# Side-chain requirements of a minibinder against a bacterial universal stress protein

The site on this bacterial universal stress protein posed a mixed chemical problem. A strand edge offered backbone hydrogen bonds, the hydrophobic surface beside it called for nonpolar cover, and a flanking helix carried charges of both signs. A 65-residue minibinder had to accommodate all three at once.

Target sequence: MWGNVLVATDGSERSAKAVERALEIAEKEGAKVTLMAVAYYARDDLEEMPFNIQGKLEAQAQKALTEAKALFDAKGIAVKTVLETGLVPANNIIRRAEEDKHDLIIMGSTGITGLKRFLLGSTASKVVAHAPCSVAVIR

Starting binder sequence: EPDYDEIYIIDARLGLFFRVVNDGGEIYVILFADDDDDDDPERPRVDSFDEAFRAIAEALERFRR

Predicted structure:
């Protein structure tokens, strides 16, 4: 059984579905769930950024976590939340799964193109390729 | 709301792929265990997504043994 589930959420529609599927497993199967968001780290070598872009990226990640946690709170189900920063969010996700011994990662397939049917985004494809456990990708 | 959803469950370490499809309220688990396309792949029906996840967990357990 899936006992220790990691959900990667970025506030997108696909990641919201990932959160819903994790909530179902927690509710019906008693799985432990960790909700994780990774704020992209804005590097110094990028184009000039006029503001606190890092703060905005972190606020967006925190908002995604807060919204996802609210779904668990509404059902009275305890859930752990994790906010990290990273240059390559897939590496953060993979490392978390290794360290906390998650047996399933649930995440959305991020669409980057205008195509209705899109393959895996770069984060999802890296997680699928390198995760220490099974990965559920929500389409 | 349209009820067509797809989930891929992938374990690259084992080379296993599963597809969960909700088509019109009926949920199927489709097994893609290797590169062979079976003429008639097994499509067990389940009542919910949590049952689909349970079925896949049980299947993966068998491959680890």
């Amino acid at each position: 059984m899936w006992g220790n589930v990691l959900v990667a959420t970025d506030g997108s529609e696909r990641s919201a579905k990932a959160v819903e599927r994790a909530l179902e497993i927690a509710e019906k199967e008693g799985a432990k769930v960790t909700l994780m968001a990774v704020a992209y780290y804005a590097r110094d070598d990028l184009e000039e950024m006029p503001f606190n872009i890092q703060g905005k990226l972190e606020a967006q990640a925190q908002k995604a976590l807060t919204e996802a946690k609210a779904l668990f709170d509404a059902k009275g189900i305890a859930v752990k939340t994790v906010l990290e920063t990273g240059l390559v969010p897939a590496n953060n996700i993979i490392r978390r799964a290794e360290e906390d011994k998650h047996d399933l990662i649930i995440m959305g397939s991020t669409g980057i193109t205008g195509l209705k049917r899109f393959l895996l985004g770069s984060t999802a494809s890296k997680v699928v390729a390198h995760a220490p456990c099974s990965v559920a990708v929500i389409r | 709301e349209p009820d067509y959803d797809e989930i891929y469950i992938i374990d690259a370490r084992l080379g296993l792929f599963f597809r969960v499809v909700n088509d019109g309220g009926e949920i199927y688990v489709i097994l893609f265990a290797d590169d062979d396309d079976d003429d008639d792949p097994e499509r067990p029906r389940v009542d919910s997504f949590d049952e689909a996840f349970r079925a896949i967990a049980e299947a993966l357990e068998r491959f680890r043994r």

In the starting model, the binder's first strand paired with the target backbone at V135, V137 and R139. The binder's helix lay across target M1 and W2 and the target helix bearing R21, I25, K28 and E29. Each mutant was compared with the baseline, meaning the best design up to that point. All structures and effects on binding were a prediction model's estimates, presumably reasonable but never measured.

## The far end of the paired strand

Changing D to K at position 11, in the binder's first strand, had a negative predicted effect. D11 had rested against target S134 and hydrogen-bonded to it, whereas lysine only grazed target C133 and S134. The short carboxylate probably suited the serine better than a long, flexible amine did, and aspartate was retained.

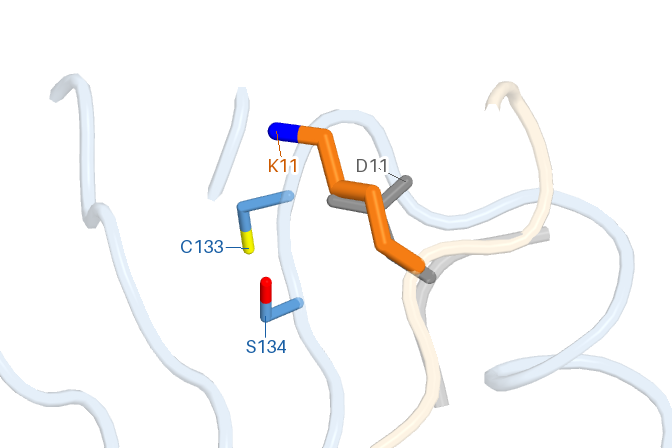
D to K at position 11 near target C133 and S134, with the old side chain gray, the new one orange and target residues blue. In every panel, a dashed line is a polar contact in that particular model; the text follows the consensus of the predictions, so the two can differ.

A mutant combining D to W at position 11 with F to L at position 49, in the helix, was far inferior by the score. In the baseline, D11 had bonded to target S134 and F49 had leaned on target R21. Neither replacement could be placed reliably, so there were no new contacts to interpret. Losing the serine bond may have contributed, but the damage could not be apportioned, and both changes were dropped.

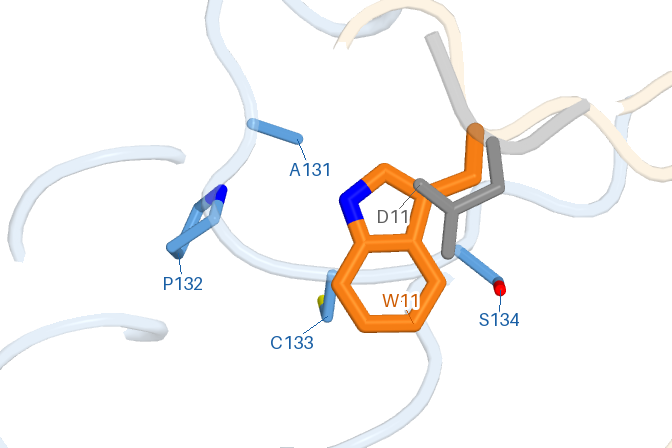
D to W at position 11, with target A131, P132, C133 and S134.

## The rim of the interface

On the binder helix, D to E at position 50 left the score about level. Aspartate had touched target K28 while sitting near the like charge of target E29. Glutamate avoided E29 and kept K28 but met target E24, perhaps exchanging one acidic neighbour for another. The baseline stood.

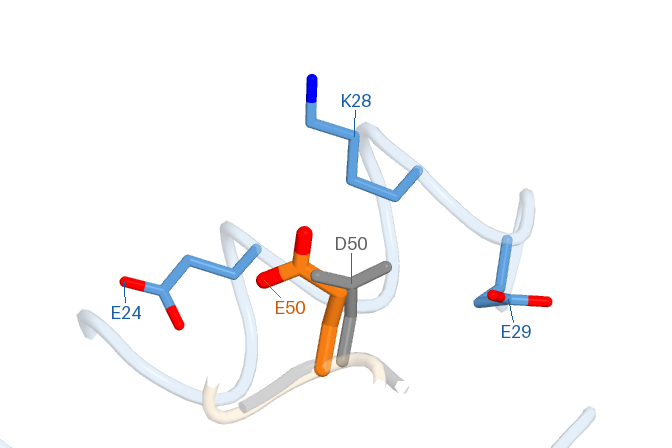
D to E at position 50, with target E24, K28 and E29.

The predicted effect of A to I at position 12, in the loop after the paired strand, was neutral. Alanine had only brushed target V128 and A129, and isoleucine added an equally faint contact with target A131. The extra bulk apparently found nothing to fill and was not kept.

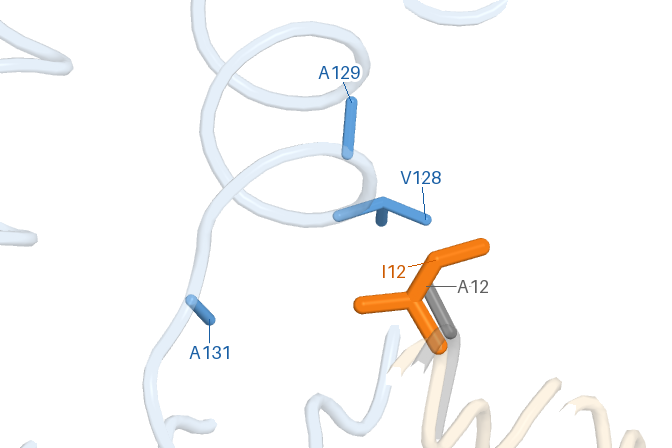
A to I at position 12, beside target V128, A129 and A131.

At the start of the strand, D to Q at position 5 made no appreciable difference to the score. Salt bridges to target K17 and R21 gave way to a hydrogen bond with R21, suggesting that a neutral polar group could serve here about as well as a charge. D5 remained in the baseline.

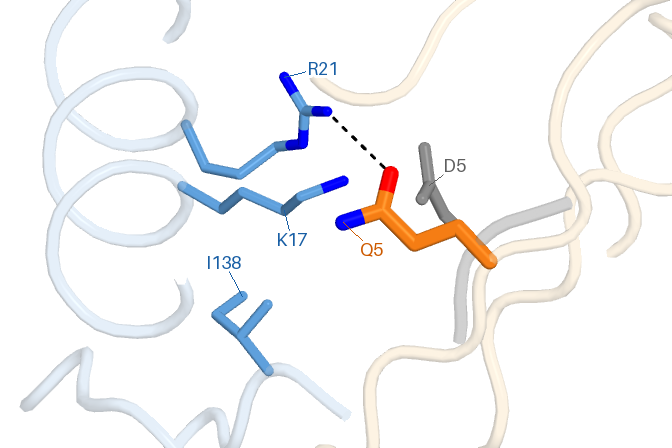
D to Q at position 5, with target K17, R21 and I138.

The helix mutant R to V at position 54 was also on a par with the baseline and was set aside. Arginine had lain against target M1 and formed a salt bridge with target E29; valine touched both without the ionic bond. Ion pairs at a rim often gain little over hydration, which may explain the tolerance.

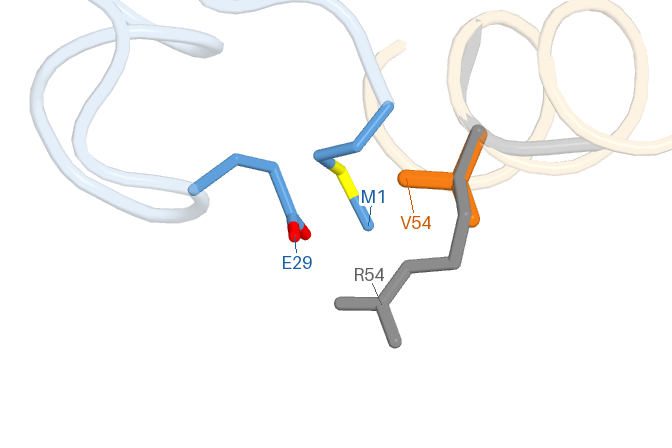
R to V at position 54, with target M1 and E29.

## The binder helix

Changing F to Y at position 49 gave a mutant that was superior by the score, and it became the baseline. The ring still lay against target R21 and now also reached target E24. A hydroxyl-bearing ring plausibly suited this charged surface better, although no new hydrogen bond was identified. The gain came despite the loss of salt bridges from binder D5 to target R21 and from binder E6 to target R139.

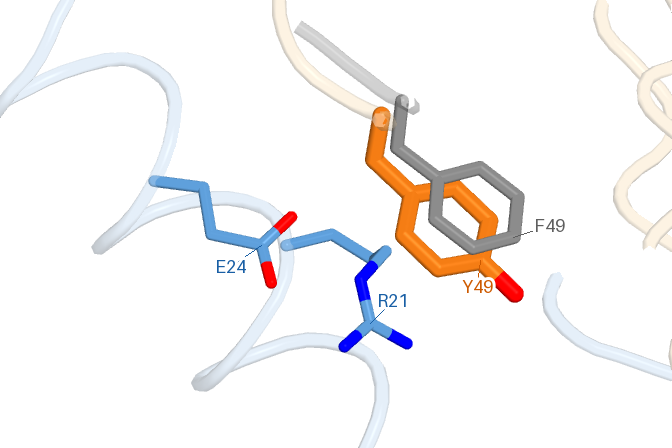
F to Y at position 49, against target R21 and E24.

Near the end of the helix, F to A at position 63 had a negligible predicted effect. Neither residue made lasting contact with the target, so removing the ring took nothing evident from the interface. The change was not carried forward.

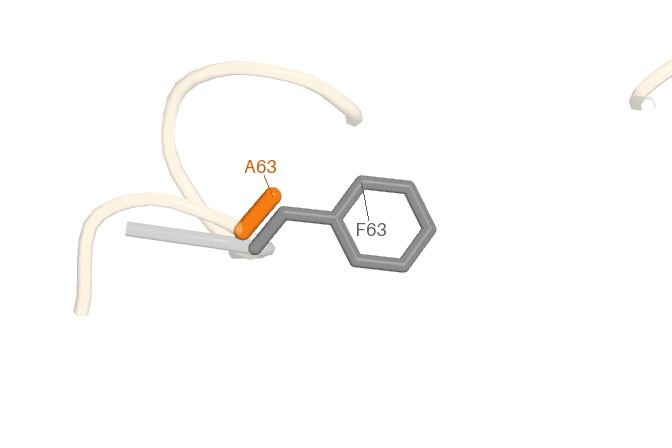
F to A at position 63, with no target residue near enough to draw.

For F to M at position 53, the predicted effect was negative, and phenylalanine stayed. Its ring had contacted target W2, R21, I25, L104 and A136. Methionine kept the backbone hydrogen bond to W2 and the packing with W2 and I25, but lost the rest. Binder D50 also ended up near target E24 instead of E29. A broad, rigid ring seemed to span this hydrophobic patch better than a narrow, flexible chain.

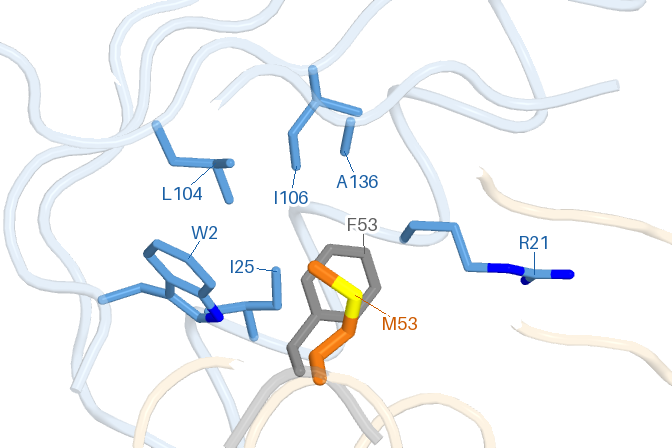
F to M at position 53, among target W2, R21, I25, L104, I106 and A136.

## A binder loop outside the contact surface

The loop change D to P at position 35 had a positive predicted effect and entered the baseline. Neither residue touched the target consistently, so the contacts did not explain the gain. Proline might have stiffened the loop or eased repulsion within its run of aspartates, but both ideas were conjecture.

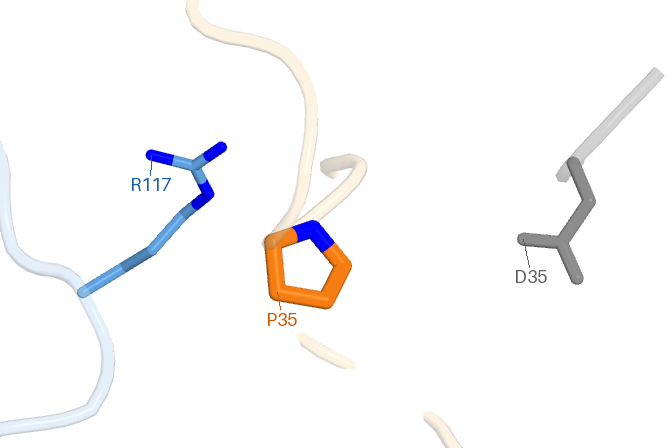
D to P at position 35, with the old binder overlaid on the new pose and target R117 drawn.

## The strand and helix faces

In the paired strand, Y to A at position 8 scored much like the baseline and was not adopted. Tyrosine had lain along target R139 and hydrogen-bonded to it. Alanine gave up both interactions but preserved the backbone bond to target V137, implying that the main chain mattered more here than the side chain.

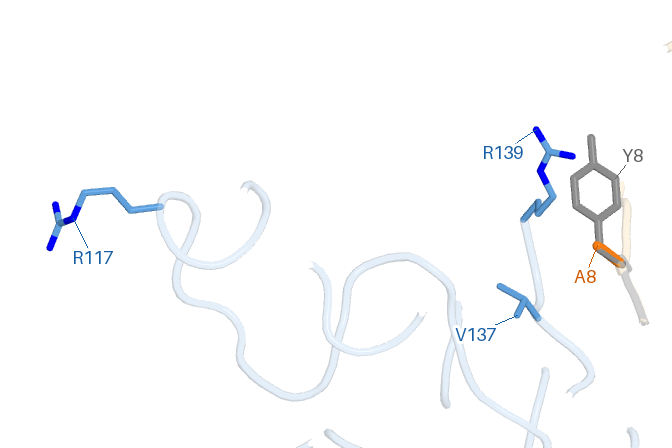
Y to A at position 8, with target R117, V137 and R139.

When D to E at position 50 was tried on the baseline carrying Y49 and P35, its predicted effect was again neutral. Glutamate contacted target I25 as well as K28 and no longer sat near target E29. That pairing of like charges had presumably cost little, and D50 was left in place.

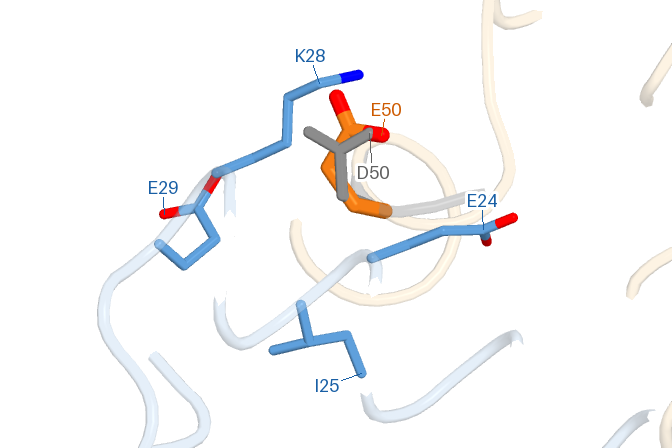
D to E at position 50, with target E24, I25, K28 and E29.

Together, D to E at position 5 in the strand and I to V at position 56 in the helix proved superior by the score, and both were carried forward. The longer acid formed its salt bridge with target R21 in place of K17. Valine, although smaller, settled against target W2, which isoleucine had scarcely reached. Better ion-pair geometry or a closer fit to the indole could have been responsible, but neither change was tested alone.

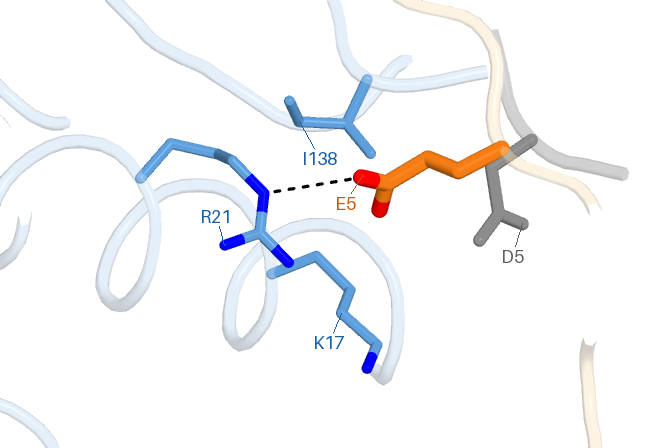
D to E at position 5, with target K17, R21 and I138.

The strand mutant Y to L at position 8 was neither superior nor inferior by the score. Leucine lost the hydrogen bond to target R139 but still lay against it, kept the backbone bond to target V137 and reached target F118. Binder E61 also gained a hydrogen bond to the backbone of target M1. These additions brought no evident net benefit, so Y8 stayed.

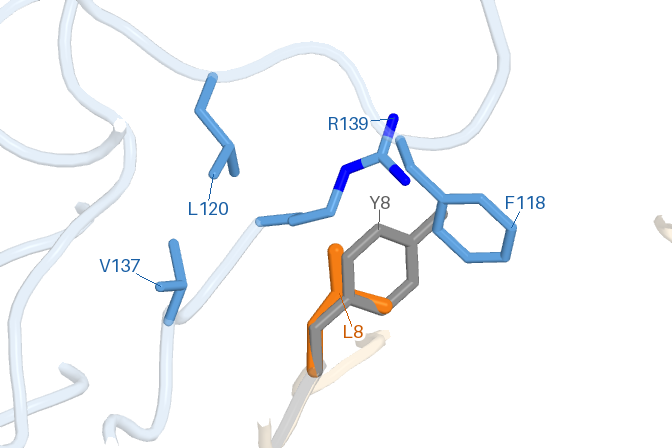
Y to L at position 8, with target F118, L120, V137 and R139.

Little predicted effect followed from D to H at position 50 on the helix. Histidine removed the like-charge pairing and rested against both target K28 and E29, while binder Y49 lost its contact with target E24. These shifts may have cancelled, although the glutamate mutants suggested a position that was simply permissive. The baseline was unchanged.

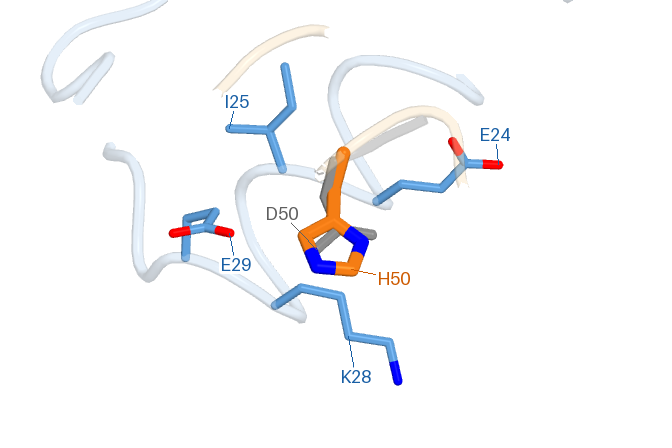
D to H at position 50, with target E24, I25, K28 and E29.

Pairing Y to L at position 8 with R to Q at position 65, the binder's C-terminus, left the score essentially where it was. Leucine again kept the backbone bond to target V137 and the packing with target R139, without tyrosine's hydrogen bond. Position 65 had no persistent target contact with either side chain. Neither change was kept.

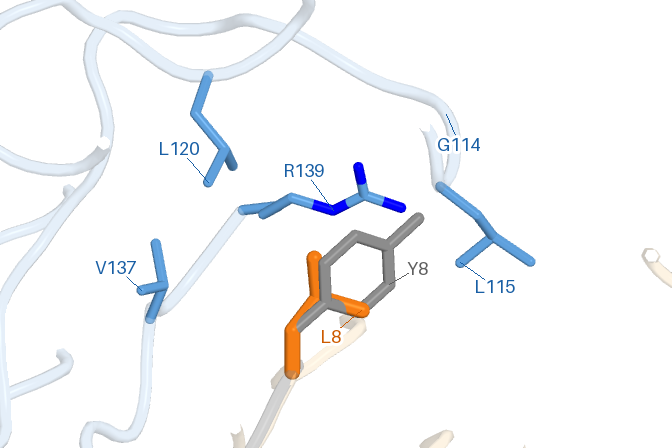
Y to L at position 8, with target G114, L115, L120, V137 and R139.

## The interface as a whole

The best design carried D to E at position 5, D to P at position 35, F to Y at position 49 and I to V at position 56. It was far superior to the starting design by the score, and its interface was predicted with confidence.

Final binder sequence: EPDYEEIYIIDARLGLFFRVVNDGGEIYVILFADPDDDDDPERPRVDSYDEAFRAVAEALERFRR

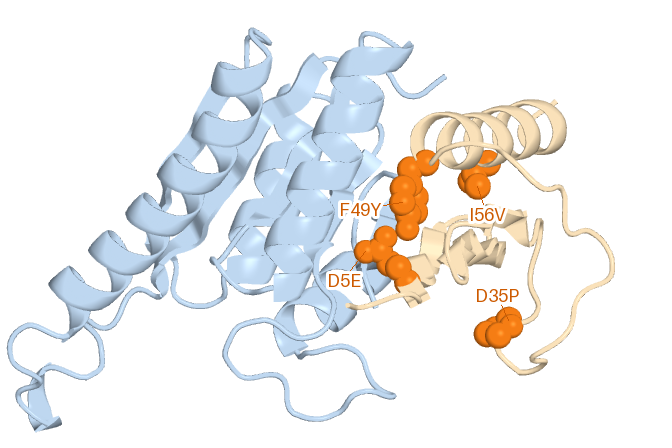
The whole final complex, with the target pale blue, the binder pale orange and side chains that differ from the start as orange spheres.

The predictions favored a binder that paired with the target's strand edge, using the backbones of binder E6, Y8 and I10 against target R139, V137 and V135, respectively. Binder I7, I9 and I10 added nonpolar packing, and binder R13 bonded to the backbone of target P132, although these side chains were never varied. At position 11, a short hydrogen-bonding acid was preferred opposite target S134.

On the helix, the predictions favored an aromatic ring at position 53, covering target W2, I25, L104, I106 and A136, and tyrosine at position 49, beside target R21 and E24. Aliphatic residues at binder positions 56, 57 and 60 gathered around target W2. Binder E5 and V56 were supported only as a pair, and P35 helped for reasons the contacts did not reveal.

The changes to avoid, by these predictions, were lysine at position 11, methionine at position 53, and tryptophan at position 11 combined with leucine at position 49. Binder positions 8, 12, 50, 54, 63 and 65 tolerated the replacements tried without benefiting from them. Overall, the modelled site appeared to depend more on well-fitted aromatic rings and a polar partner for target S134 than on any single salt bridge at its rim.